The target is bacterial 2-amino-4-hydroxy-6-hydroxymethyldihydropteridine pyrophosphokinase.

Target sequence: MVIVYFSLGSNLGDRLGYMEAALSAFPAAGIRVRRVSSVYETDPVGLLDQPRFLNLAVQGATQWTPKRLLQAVQSIEKSLGRQRSVRWGPRSIDIDLLLYGRRVIKMPDLQIPHPRMAERRFVLLPLVEISPRAVDPWRHVTVRTLLERCHDRSCVEKYCKK

Starting minibinder sequence: SAFDRLLAEDGPRVAANGGLGYAHSFYRAARRMGMTDAEAAEYFARMIRILERLQRLRDGLPDLPQ

Computed backbone of the complex, before any changes:
Amino acid sequence: MVIVYFSLGSNLGDRLGYMEAALSAFPAAGIRVRRVSSVYETDPVGLLDQPRFLNLAVQGATQWTPKRLLQAVQSIEKSLGRQRSVRWGPRSIDIDLLLYGRRVIKMPDLQIPHPRMAERRFVLLPLVEISPRAVDPWRHVTVRTLLERCHDRSCVEKYCKK
Amino acid sequence: SAFDRLLAEDGPRVAANGGLGYAHSFYRAARRMGMTDAEAAEYFARMIRILERLQRLRDGLPDLPQ
Repeated sequence: MVIVYFSLGSNLGDRLGYMEAALSAFPAAGIRVRRVSSVYETDPVGLLDQPRFLNLAVQGATQWTPKRLLQAVQSIEKSLGRQRSVRWGPRSIDIDLLLYGRRVIKMPDLQIPHPRMAERRFVLLPLVEISPRAVDPWRHVTVRTLLERCHDRSCVEKYCKK
Repeated sequence: SAFDRLLAEDGPRVAANGGLGYAHSFYRAARRMGMTDAEAAEYFARMIRILERLQRLRDGLPDLPQ
């Protein structure tokens, strides 16, 4: 089995409910869930009165190919009502495939490592919580190092209701 | 089976956390991934604990002890 990493995000409606529903669908999508980070809250990128995001990271294991896995998580997103085409608009759920073992994949419809992972503190902080020594095979550094170098100044904090 | 025992012994807690709706699909998915019955039961229990933590956070309840 190959170790894989995902980022989940939501800033629309029942944000935790969408994350719960997405995680519940992972086993059927060929993903053995291994670790799940704390839930973090952050300001949305490109903010104009959008609700705050909740984010978490998932470490999983799979026997599926990168393309099959991407198609499966995209199907989960669609089933949970992701219909926004605006890049910075509210989202019921986003599921981003971050890493697939040590593979580097550069195809128009599939890029691994995820092309914006290193720029996003809301991705890196939860990922470092569960796997600080995970390696970015494109940049040849750990995700902890990516977080240390990240220029994103967004406030990202563990979420507590209230 | 280990899965059947889990459902019989922890069924009310599993139901309270929404896990019964996913119980057989988690088990079948684990078996398709090559897990034994005991491994599939343990995986299901772990998934329910993960989902329970999210449900408690959603409801404003304290986190569960380890």

All structures and binding changes described here are computational predictions, and none is measured.

Trial 1 makes the replacement p.Tyr43Phe in binder helix 3, where the tyrosine rests against target Pro27, Arg32 and Val33 and hydrogen-bonds to the backbone of Ile31 and Val33. The predicted change in binding is a large increase, and this variant becomes the baseline. Phe43 keeps the packing without the hydrogen bonds, while binder Arg46 trades its bond to target Val33 for contact with Arg34. The hydroxyl may have cost more to bury than its bonds repaid.

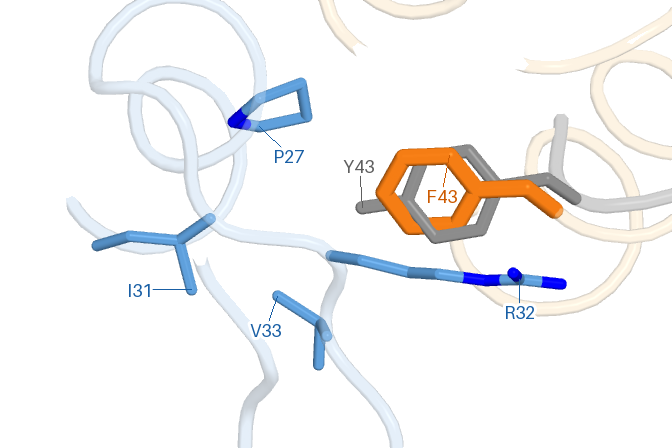
Replacement p.Tyr43Phe, with the old side chain gray, the new one orange, and target Pro27, Ile31, Arg32 and Val33 blue. Dashes in these pictures mark polar contacts in a single prediction; only those that persist from model to model count as bonds in the text.

Trial 2 combines p.Ala29Phe + p.Phe43Leu + p.Leu57His. In the baseline, Ala29 of helix 2 touches target Pro27, Phe43 covers Pro27, Arg32 and Val33, and Leu57 of helix 3 meets Val39. For predicted binding, the combination is strongly detrimental, and it is dropped. The variant cannot be placed reliably on the target. Crowding at position 29, loss of the ring at 43 and added polarity at 57 are all possible causes.

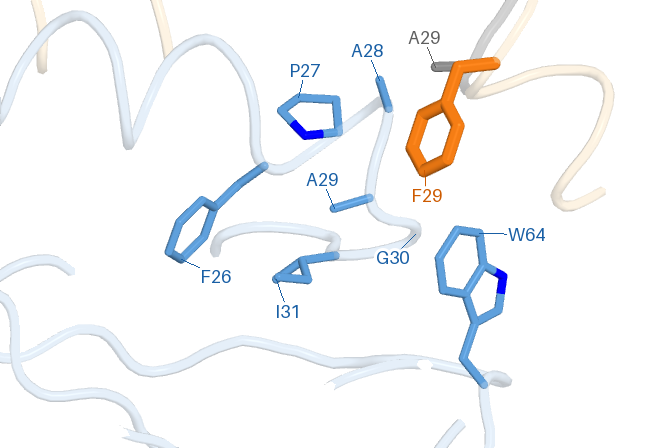
Replacement p.Ala29Phe, overlaid on the earlier design's pose, near target Pro27, Ala28, Ile31 and Trp64.

Trial 3 introduces p.Val14Tyr + p.Tyr22Lys + p.Arg46Asp. Val14 in helix 1 has no stable target contact, whereas Tyr22 in helix 2 and Arg46 in helix 3 lie against target Ser24 and Arg34, respectively, each hydrogen-bonding to its partner's backbone. Modelled binding suffers, and the baseline stands. Neither Tyr14 nor Lys22 engages the target steadily, and Asp46 forms a salt bridge with target Arg32. That new charge pair apparently does not make up for the lost contacts.

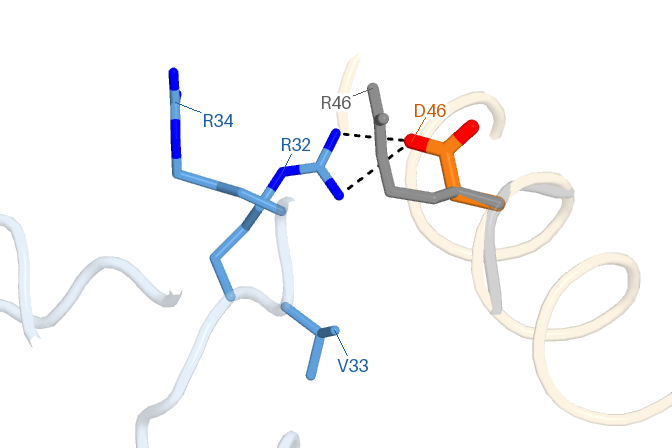
Replacement p.Arg46Asp beside target Arg32, Val33 and Arg34.

Trial 4 tests p.Met33Glu + p.Arg46Glu + p.Leu54Val. Met33 in helix 2 nestles among target Met1, Pro27, Gly30, Ile31 and Arg32, Arg46 engages target Arg34, and Leu54 in helix 3 touches target Met19 and Glu20. The computed outcome for binding is a steep decline, and the set is rejected. No dependable arrangement of the complex emerges. Burying a charge at 33 or shortening the side chain at 54 could be costly, but the effects are not separated.

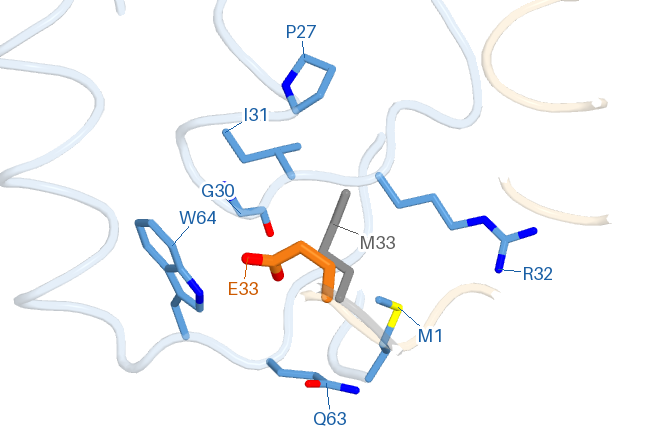
Replacement p.Met33Glu, overlaid on the earlier design's pose, among target Met1, Pro27, Gly30, Ile31 and Arg32.

Trial 5 makes p.Arg46His alone, removing an arginine that leans on target Arg34 and bonds to its backbone. Predicted recognition of the target is essentially intact, and the baseline is unchanged. His46 hydrogen-bonds to the backbone of both Val33 and Arg34. Elsewhere, binder Leu51 gains contact with target Ser24, and binder Arg53 loses a bond to the backbone of target Val36. Position 46 does not seem to require the length or charge of arginine.

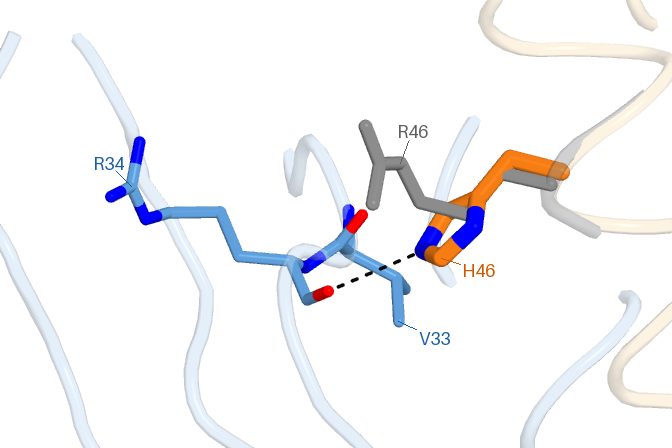
Replacement p.Arg46His beside target Val33 and Arg34.

Trial 6 joins p.Tyr22Lys + p.Phe44Val + p.Arg46His. Tyr22 and Arg46 contact target Ser24 and Arg34 as before, and Phe44 in helix 3 has no regular partner on the target. The predicted change in binding is an increase, so all three replacements enter the baseline. Lys22 now touches and hydrogen-bonds to Ser24, His46 repeats its two backbone bonds, and Val44 makes no lasting contact. Since His46 alone is neutral, the gain probably involves one or both of the other replacements.

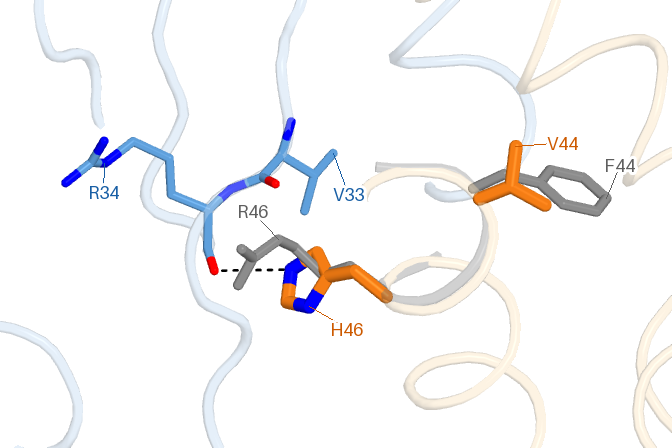
Replacements p.Phe44Val + p.Arg46His, shown with target Val33 and Arg34.

Trial 7 makes p.Arg58Val in helix 3. The arginine forms salt bridges with target Asp14 and Glu20, lies against Leu16, and bonds through its own backbone to Lys161. As far as predicted binding goes, the replacement is severely detrimental, and Arg58 stays. No trustworthy bound structure is obtained. A short, branched, nonpolar side chain presumably cannot satisfy this polar site, and valine is also less favorable in a helix.

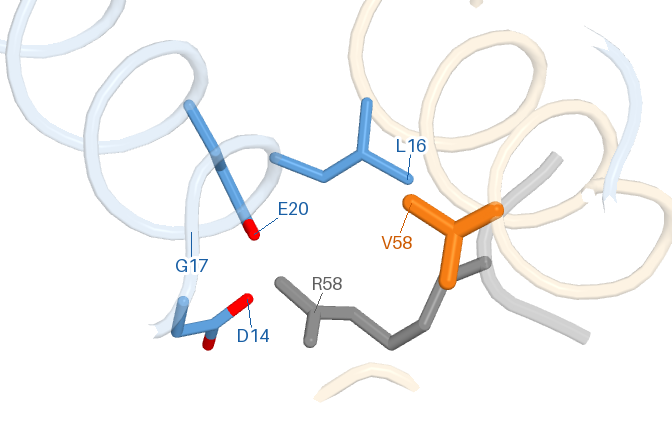
Replacement p.Arg58Val, overlaid on the earlier design's pose, near target Asp14, Leu16, Gly17 and Glu20.

Trial 8 tests p.Met33Trp at the methionine surrounded by target Met1, Pro27, Gly30, Ile31 and Arg32. Modelled binding is practically unaffected, and Met33 is retained. Tryptophan reaches the same partners except Gly30, while binder Phe43 loses contact with target Val33. The site appears to accommodate a larger hydrophobic group without rewarding the extra bulk.

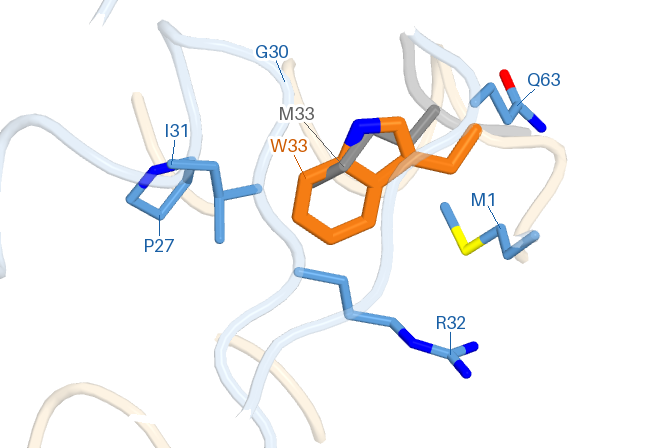
Replacement p.Met33Trp among target Met1, Pro27, Gly30, Ile31, Arg32 and Gln63.

Trial 9 combines p.Lys22Arg + p.Phe43Tyr + p.His46Glu. Lys22 bonds to target Ser24, Phe43 sits on target Pro27, Arg32 and Val33, and His46 holds the target backbone at Val33 and Arg34. The expected outcome for binding is a decline, and none is kept. Arg22 exchanges Ser24 for a salt bridge with target Glu20, Tyr43 adds a bond to the Val33 backbone, and Glu46 has no persistent contact. Trial 1 suggests that the restored hydroxyl contributes, perhaps along with the bonds lost at 46.

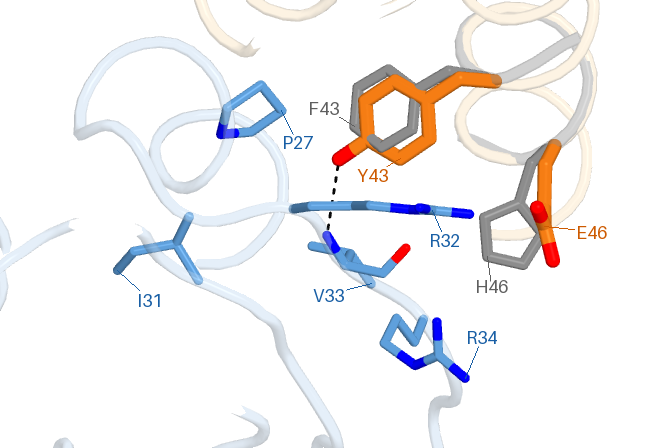
Replacements p.Phe43Tyr + p.His46Glu beside target Pro27 and Ile31 through Arg34.

Trial 10 makes p.Arg58Asn, again replacing the arginine that pairs with target Asp14 and Glu20 and contacts Leu16 and Lys161. In this variant, predicted recognition is about the same, and the baseline keeps arginine. Asn58 hydrogen-bonds to Asp14 and Lys161 and preserves both the Leu16 contact and the backbone bond. Set beside the valine result, this suggests that neutral hydrogen bonds can stand in for the salt bridges.

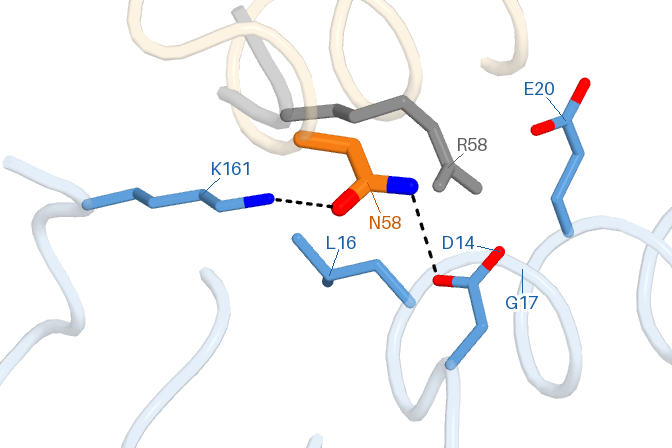
Replacement p.Arg58Asn near target Asp14, Leu16, Glu20 and Lys161.

Trial 11 introduces p.Phe26Ser in helix 2, where the binder's ring spans target Ser24 and Pro27. The computed change in binding is a decrease, and the replacement is discarded. Serine keeps only the Pro27 contact, although the backbone of binder Met33 gains a hydrogen bond to target Gln63. The likely cost is the nonpolar surface that a small polar side chain can no longer cover.

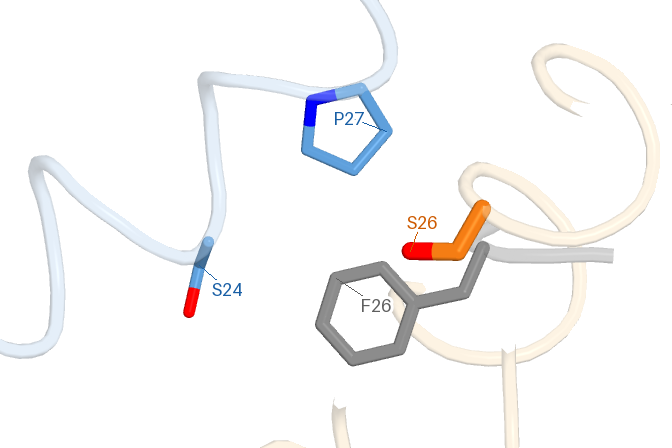
Replacement p.Phe26Ser beside target Ser24 and Pro27.

Trial 12 tests p.His46Tyr at the histidine bonded to the backbone of target Val33 and Arg34. For predicted binding the replacement is neutral, and His46 remains. Tyr46 lies along those two residues and hydrogen-bonds to the target backbone at Arg34 and Val36, while binder Lys22 loses its packing against target Ser24. One way of gripping the strand backbone seems to substitute for another.

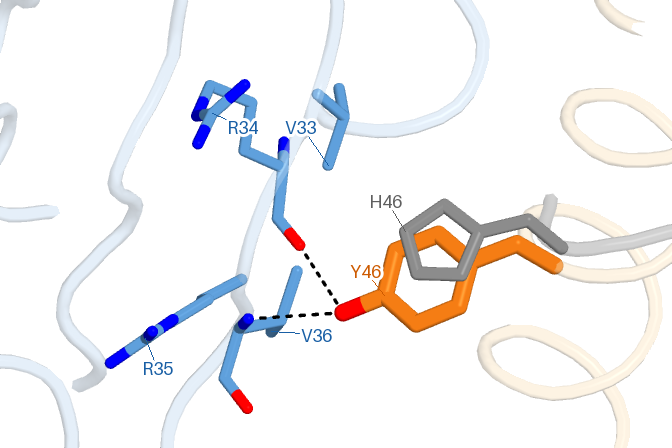
Replacement p.His46Tyr alongside target Val33, Arg34, Arg35 and Val36.

Trial 13 applies p.Ser25Asn + p.Met33Ser + p.His46Glu. Ser25 in helix 2 has no consistent target contact, Met33 fills the site between target Met1, Pro27 and Gly30 through Arg32, and His46 bonds to the adjoining strand. Binding is predicted to suffer, so the baseline holds. Asn25 and Ser33 find no stable partners, Glu46 only grazes target Arg34, and binder Phe43 loses target Val33. Lost packing at 33 and lost bonds at 46 plausibly outweigh a regained bond from binder Arg53 to target Val36.

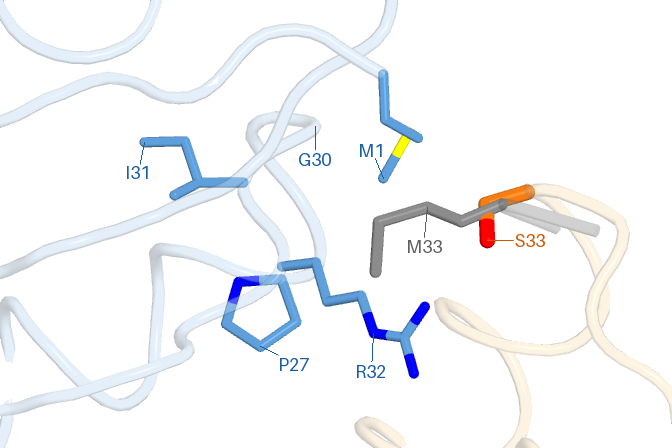
Replacement p.Met33Ser among target Met1, Pro27, Gly30, Ile31 and Arg32.

Trial 14 makes p.Gly19Leu in helix 2, at a glycine with no sustained target contact. The modelled outcome for binding is an improvement, and Leu19 joins the baseline. The leucine only brushes target Glu20, but binder Gln55 gains a hydrogen bond to that residue. So little direct contact hardly explains the result. Leucine may instead steady the helix or help position its neighbors.

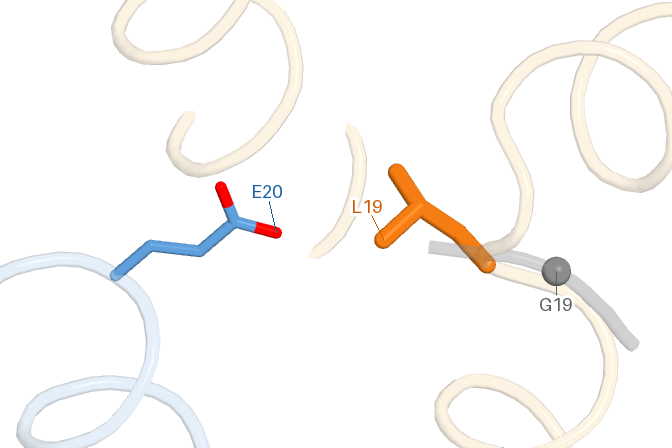
Replacement p.Gly19Leu near target Glu20.

Trial 15 combines p.Met35Trp + p.Arg53Met + p.Leu57Tyr. Met35, in a binder loop, touches target Arg32. In helix 3, Arg53 skims target Val36, and Leu57 fits against target Leu16, Val39 and Tyr159. Predicted recognition is much poorer, and the set is dropped. The new residues keep these partners, with Met53 also grazing target Ser37 and Tyr57 bonding to the Val39 backbone. However, binder Ala29 and Met33 both lose target Pro27, and Met33 loses Ile31, so added bulk may be displacing helix 2.

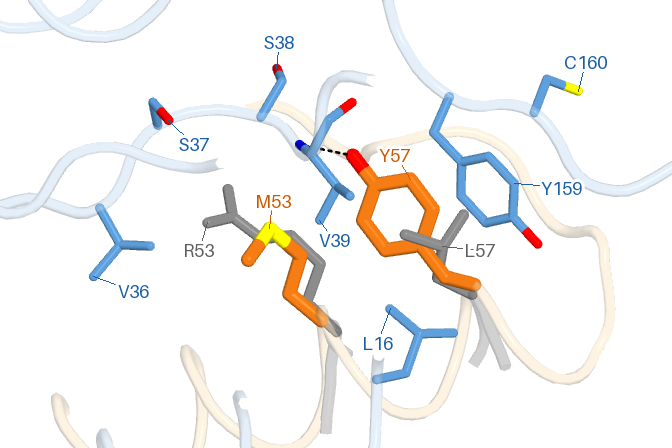
Replacements p.Arg53Met + p.Leu57Tyr near target Leu16, Val36, Ser37, Val39 and Tyr159.

Trial 16 tests p.Lys22Asn + p.Ala29Tyr + p.His46Trp. In the current baseline, Lys22 contacts target Ser24 and forms a salt bridge with Glu20, Ala29 meets target Pro27, and His46 bonds to target Val33 and Arg34. The predicted change in binding is a decrease, and none is adopted. Asn22 keeps only a hydrogen bond to Ser24, Tyr29 touches target Pro27 and Ala28, and Trp46 rests on Arg34 without backbone bonds. The added ring contacts probably fail to offset the missing polar interactions.

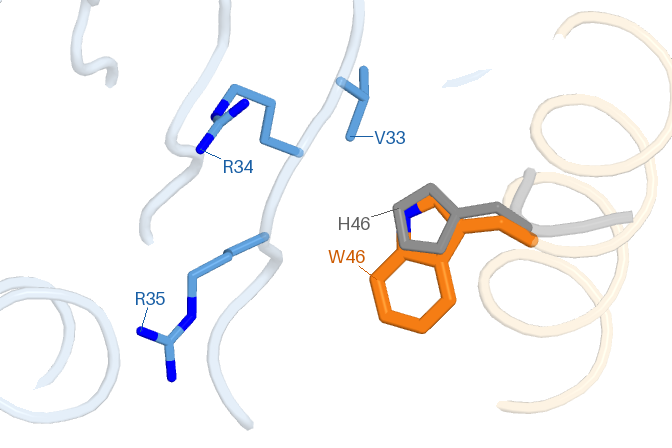
Replacement p.His46Trp beside target Val33, Arg34 and Arg35.

Trial 17 makes p.Asp59Asn in helix 3, where the aspartate has no lasting contact with the target. As far as computed binding goes, the replacement is neutral, and it is not carried forward. Asn59 likewise finds no partner, which suggests that the charge here matters little to the interface.

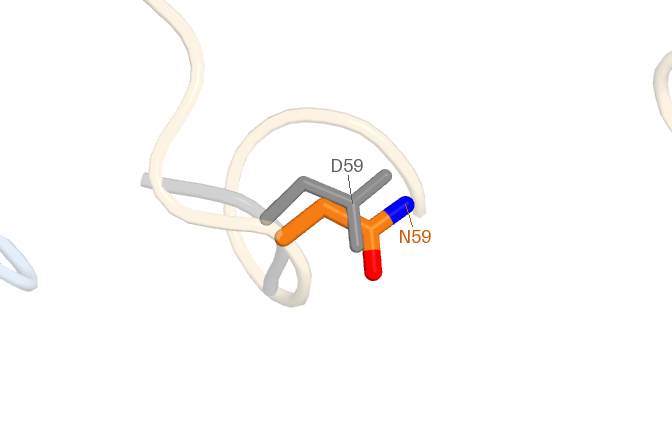
Replacement p.Asp59Asn, with no target residue near enough to be drawn.

The best design overall is the baseline set in trial 14, carrying p.Gly19Leu + p.Tyr22Lys + p.Tyr43Phe + p.Phe44Val + p.Arg46His. It is predicted to bind far better than the starting design, and its interface is modelled with confidence.

Final minibinder sequence: SAFDRLLAEDGPRVAANGLLGKAHSFYRAARRMGMTDAEAAEFVAHMIRILERLQRLRDGLPDLPQ

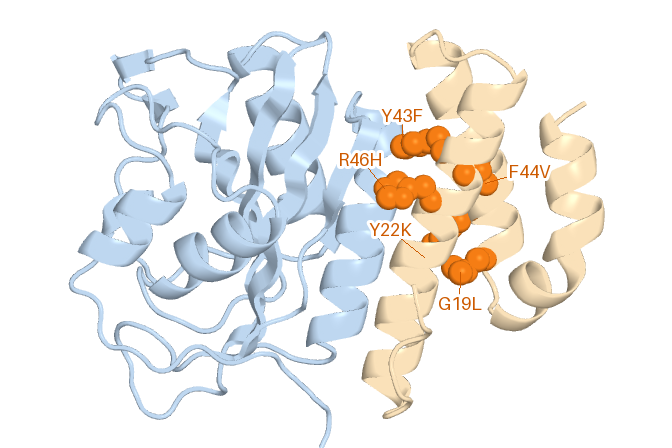
The final complex, with the target pale blue, the binder pale orange, and side chains that differ from the start as orange spheres.

The predictions favor a binder that covers target Pro27 and the neighboring Ile31 to Val33 segment with nonpolar side chains. The clearest preferences are phenylalanine over tyrosine at binder position 43 and phenylalanine over serine at 26, with methionine or tryptophan acceptable at 33. At position 46 they favor a side chain that hydrogen-bonds to the target backbone around Arg34, as arginine, histidine and tyrosine all do. At position 58 they favor a polar residue, arginine or asparagine, that reaches target Asp14 while touching Leu16. Leucine is preferred to glycine at 19. Binder Lys22 and Gln55 supply polar partners for target Glu20, and Met47, Ile50, Leu51, Leu54 and Leu57 extend the packing along helix 3, although none of these is tested alone.

The predictions argue against tyrosine at 43, serine at 26 and valine at 58. With less certainty, because these occur only in combinations, they also disfavor acidic residues at 46, small polar or acidic residues at 33, and large rings at 29, 35 or 57. An extra hydrogen bond or salt bridge does not by itself ensure better predicted binding, particularly when existing packing or backbone bonds are lost alongside it.